User: The target is Cas2, a CRISPR-associated endoribonuclease from Balneolaceae, and the binder is a nanobody.

Target sequence: MWVIVMFDLPVDTKAAIKEANDFRIRIKKDGFMMMQLSVYSRHCPSRENADVHERRIKKILPPDGEVRIMRITDKQFGKMKIFHGKRRKATEKAPKQLQMF

Starting nanobody: QVQLVESGGGSAQPGGSLRLSCAVSGSGFLIDSLGWFRQAPGKQRELVARIKKLFGRTNYADSVKGRFTISRDNGWNTVYLQSNSLKPEDSAVYYCNVVAYDLDLGPLVAYWGQGTQVTVSS

Where is the site?

Expert: It spans the target's F7 to D12 stretch, a helical face including N21, R24 and K28, and nearby M34, L37, E66 and R68. Numbering is sequential along each chain, not by an antibody scheme. All structures and changes in binding here are predictions, not measurements.

User: With the starting design as the baseline, what does L108V/A110Y in CDR3 do?

Expert: The mutant ranks worse. In the baseline, L108's backbone hydrogen-bonds to target N21, and A110 grazes target I17. The mutant cannot be placed reliably, and neither substitution can be singled out.

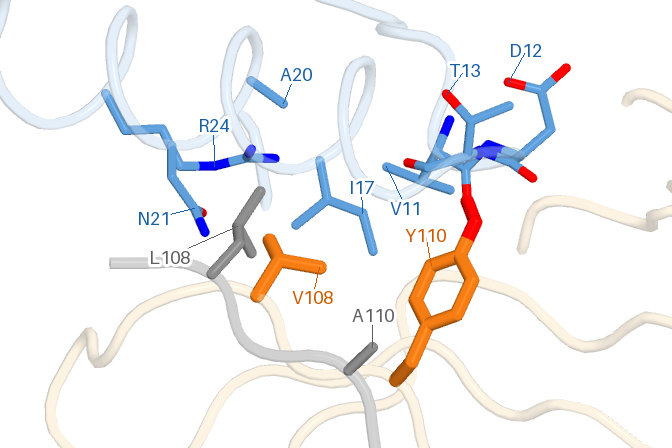
L108V/A110Y near target I17 and N21, with old side chains gray, new ones orange and target residues blue. Here and below, any dashes link polar atoms that lie close in one sampled model; the text goes by what most predictions agree on, which may be fewer bonds.

User: What about L30I in CDR1?

Expert: Predicted affinity is essentially unchanged. Isoleucine rests against target L37, which leucine only brushes, and binder L54 meets target D8. These contacts bring no clear benefit, so L30 stays.

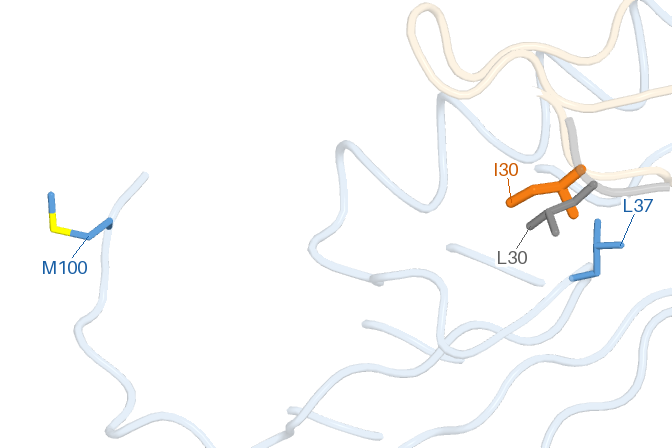
L30I beside target L37 and M100.

User: And L108S?

Expert: It underperforms in silico. Serine could in principle keep the backbone bond to target N21, yet no dependable binding mode emerges. Leucine's nonpolar side chain may help seat the loop.

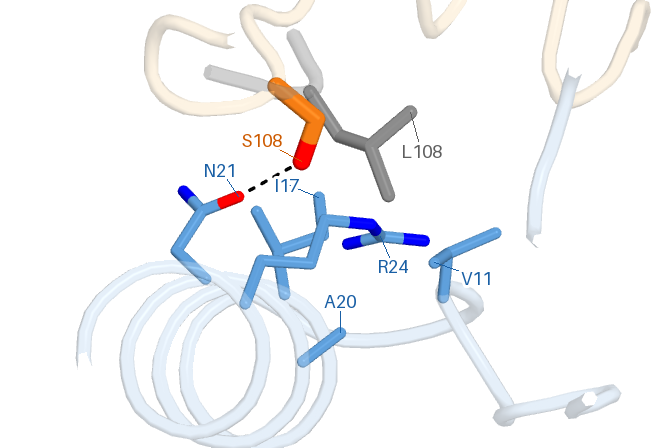
L108S with target I17, A20, N21 and R24.

User: How does L108W compare?

Expert: It is expected to reduce affinity. The pose is again uncertain, leaving the bond to target N21 in doubt. Tryptophan is also hydrophobic, so size and shape probably matter.

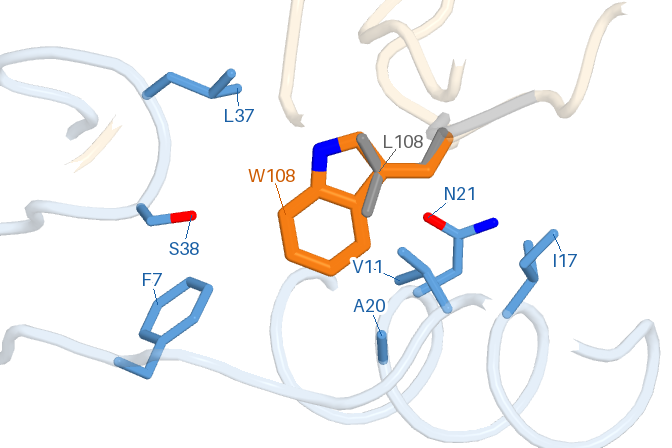
L108W with target I17, N21 and L37.

User: What does G106F do in the same loop?

Expert: This mutant ranks worse. Glycine lies just within reach of target R24, while phenylalanine gives no trustworthy pose. The loop may need glycine's flexibility or small size.

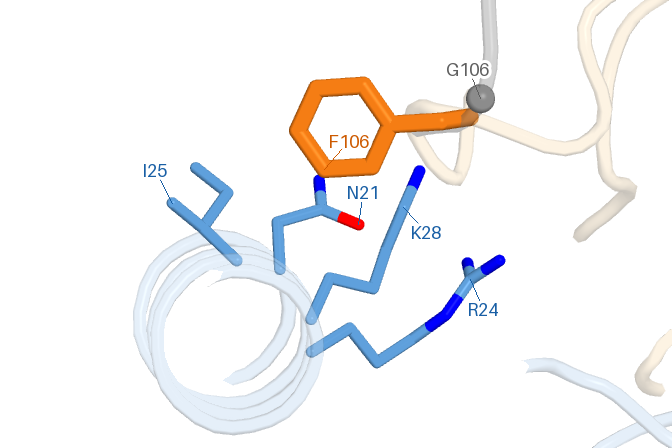
G106F near target N21, R24, I25 and K28.

User: What about G28S/F29N in CDR1?

Expert: It ranks level with the baseline. Neither position holds a steady contact before or after. The nanobody shifts, and its Y101 trades packing on target M34 for a hydrogen bond to target S38. The pair is not kept.

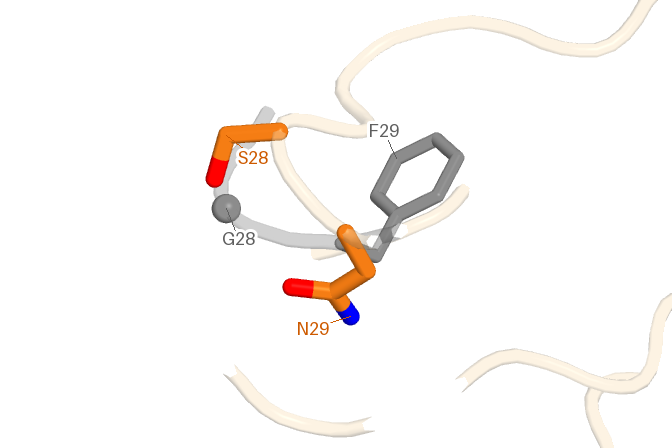
G28S/F29N, with the old binder overlaid on the new pose and no target residue close enough to draw.

User: And F55W in CDR2?

Expert: Predicted affinity is much higher, and this becomes the baseline. Neither aromatic residue steadily touches the target, but the pose moves. Binder L54 packs against target D8, while binder R57 leaves both its salt bridge with target E66 and its position near the like-charged target R68. Relief of that repulsion may contribute, though the contacts do not fully explain the gain.

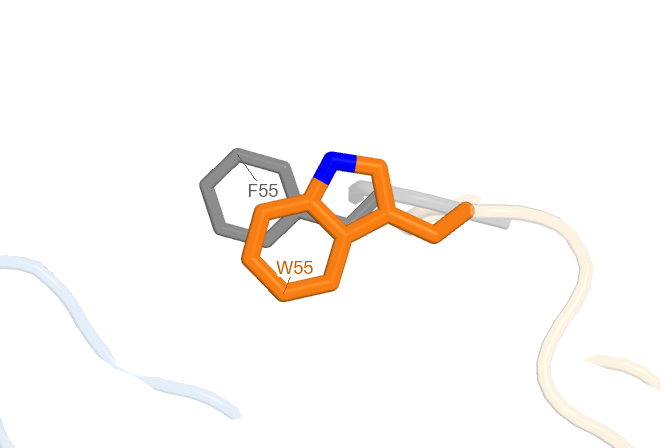
F55W, with no target residue near enough to draw.

User: What does L108W do on this baseline?

Expert: It is expected to be a far weaker binder. Leucine now lies against target R24 as well as bonding to target N21 through its backbone. Tryptophan leaves the pose unresolved, perhaps because its ring fits poorly along the helix.

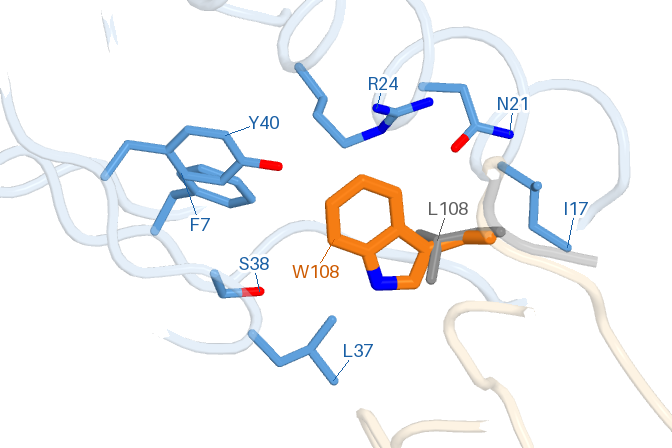
L108W with target N21, R24, L37 and Y40.

User: How about L30F?

Expert: It ranks much worse. L30 now packs against target L37, and with phenylalanine there is no reliable placement. Since isoleucine is tolerated in the starting design, this spot seems to suit an aliphatic side chain more than a ring.

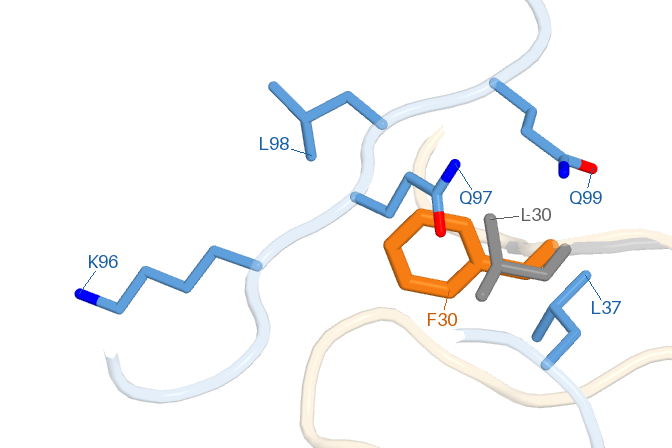
L30F near target L37 and K96 to Q99.

User: What about P107K in CDR3?

Expert: It outperforms the baseline by a wide margin in silico and is carried forward. Proline rests on target N21, whereas lysine only skims it, so the contacts do not account for the gain. Removing proline's rigid ring might let the loop settle better.

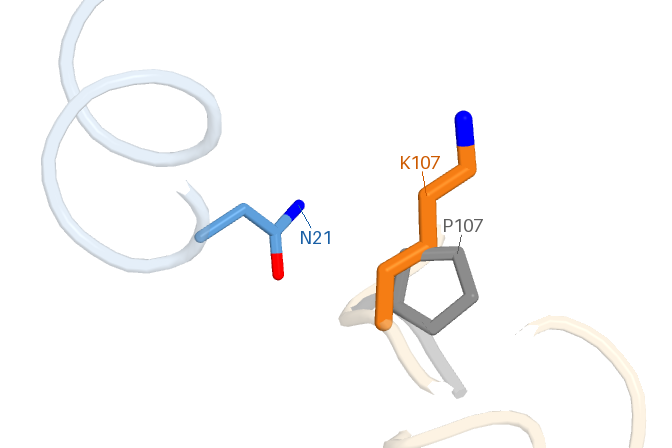
P107K beside target N21.

User: And N59Y in CDR2?

Expert: No real change in affinity is predicted. Asparagine grazes target D12, while the longer tyrosine hydrogen-bonds to target D8. Binder F37 also packs against target D12, and binder R57 regains its salt bridge with target E66. Despite these additions, the baseline stands.

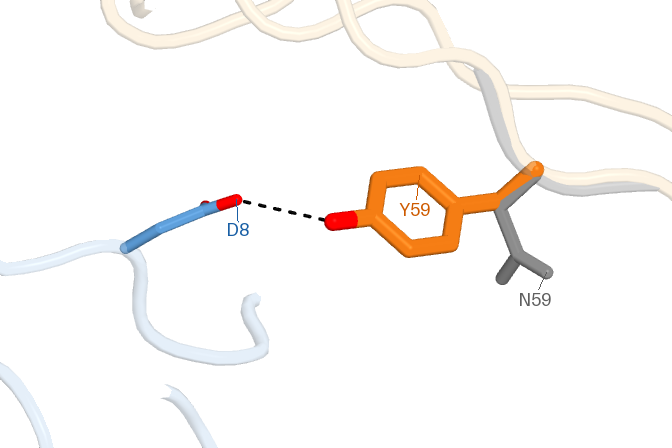
N59Y and target D8, with the old binder overlaid on the new pose.

User: What happens with L54G?

Expert: It ranks about the same, so leucine stays. Glycine gives up the packing against target D8, suggesting that this nonpolar contact with an acidic residue is worth little.

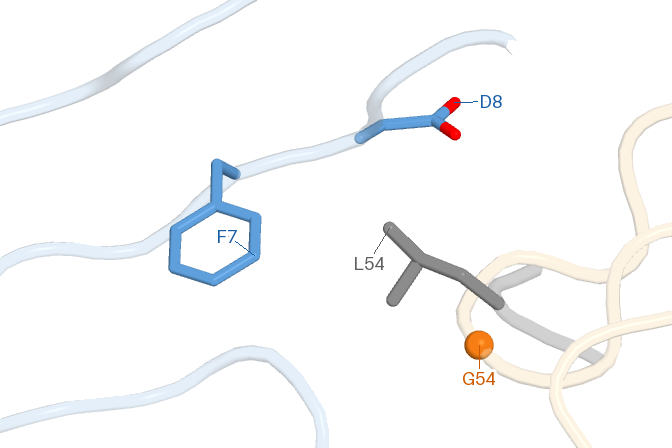
L54G near target F7 and D8.

User: What about N59I/D102P?

Expert: The pair is expected to enhance affinity and becomes the baseline. Position 59 still only brushes target D12, and position 102 in CDR3 has no steady contact either way. The contacts offer no explanation, and neither substitution can be credited alone.

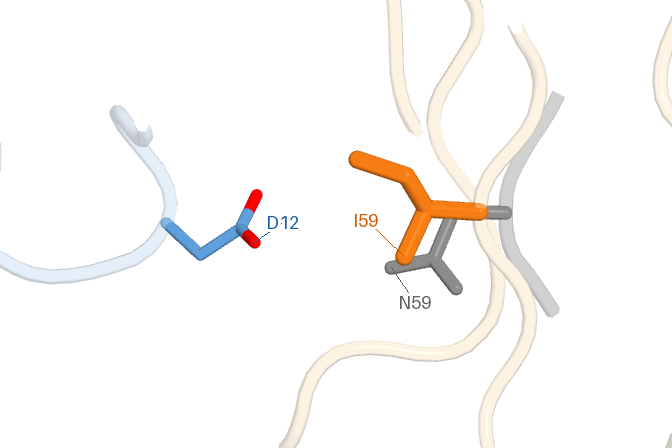
N59I beside target D12.

User: How does Y101I in CDR3 fare?

Expert: Predicted affinity is much lower. Tyrosine covers target M34 and L37. Isoleucine keeps L37 and touches target R24 but loses M34, while binder D32 packs against target L37. The aromatic ring probably spans this nonpolar patch in a way the shorter side chain cannot.

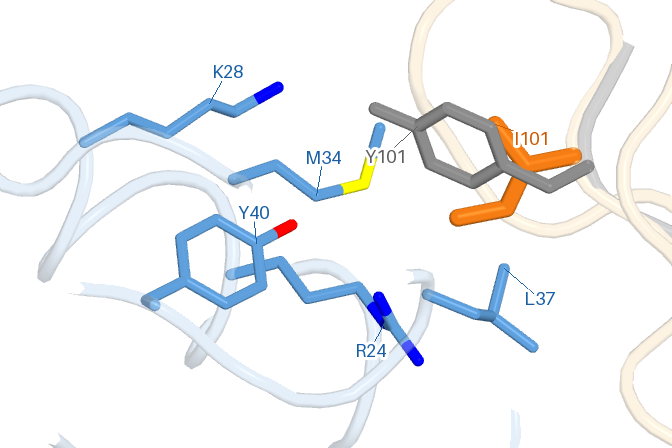
Y101I with target R24, M34 and L37.

User: And D32E in CDR1?

Expert: It is about neutral in silico and is not kept. Aspartate lightly touches target V11, R24 and L37. In a shifted pose, glutamate packs against V11 and L37 but approaches the negative target D8, so packing and repulsion may cancel.

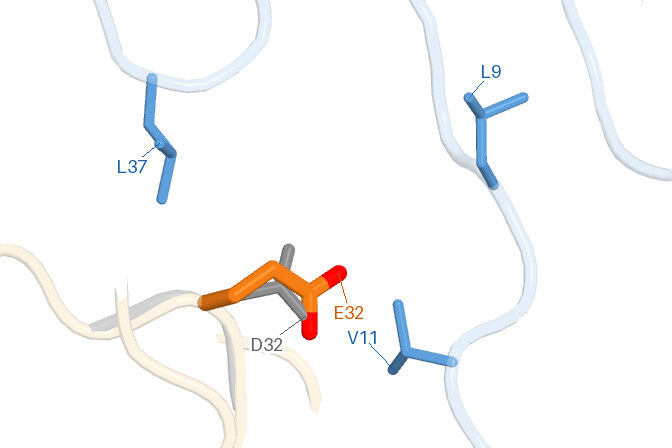
D32E with target L9, V11 and L37, the old binder overlaid on the new pose.

User: What does L108S do on this baseline?

Expert: It underperforms heavily in silico. Serine keeps the backbone bond to target N21 but loses the packing on target R24. This suggests that leucine's side chain matters in its own right, probably by lying along arginine's nonpolar stem.

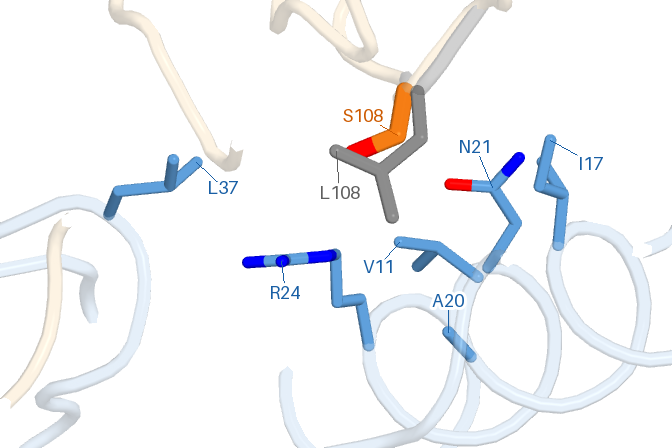
L108S with target A20, N21 and R24.

User: What about D32V/K52P?

Expert: This mutant is expected to be a much weaker binder. Valine packs against target L37, but proline in CDR2 loses lysine's salt bridge to target D8 and hydrogen bond to the target L9 backbone. Binder R57 and L54 also leave D8, and binder R50 leaves target V11. New contacts with D8 from binder W55 and the G56 backbone apparently cannot compensate. The disrupted charge pairing is a plausible cause, though neither substitution is tested alone.

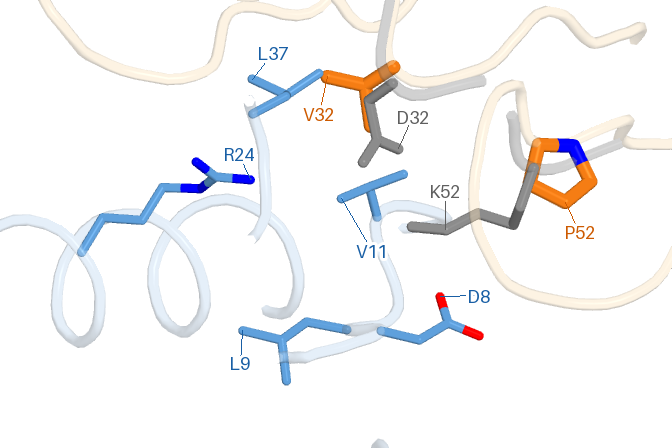
D32V/K52P with target D8, L9, V11, R24 and L37.

User: Which design ranks best overall?

Expert: The one carrying F55W/N59I/D102P/P107K, which ranks far better than the start and has a confidently predicted interface.

Final nanobody: QVQLVESGGGSAQPGGSLRLSCAVSGSGFLIDSLGWFRQAPGKQRELVARIKKLWGRTIYADSVKGRFTISRDNGWNTVYLQSNSLKPEDSAVYYCNVVAYPLDLGKLVAYWGQGTQVTVSS

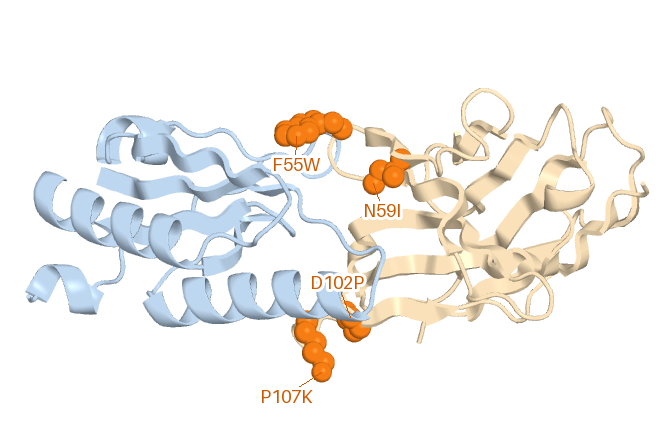
The final complex, target pale blue and binder pale orange, with side chains that differ from the start as orange spheres.

User: What does this target want from a binder?

Expert: The predictions favor positive side chains facing its acidic residues: binder K52 and R57 at target D8, and binder R50 at target D12, against which framework F37 and L47 also pack. Target V11 is covered by binder R50 and V99. The target's M34 and L37 patch favors an aromatic ring at binder 101, with an aliphatic residue at binder 30 beside L37.

Along the helix, they favor leucine at binder 108, bonding through its backbone to target N21 and packing on target R24, and glycine at binder 106, whose backbone bonds to target K28 in the final model.

They disfavor serine or tryptophan at binder 108, phenylalanine at 30 or 106, isoleucine at 101, and D32V/K52P together. The favored substitutions, including W55 and K107, make little direct contact, so the predicted gains probably come from how the loops present the existing interface.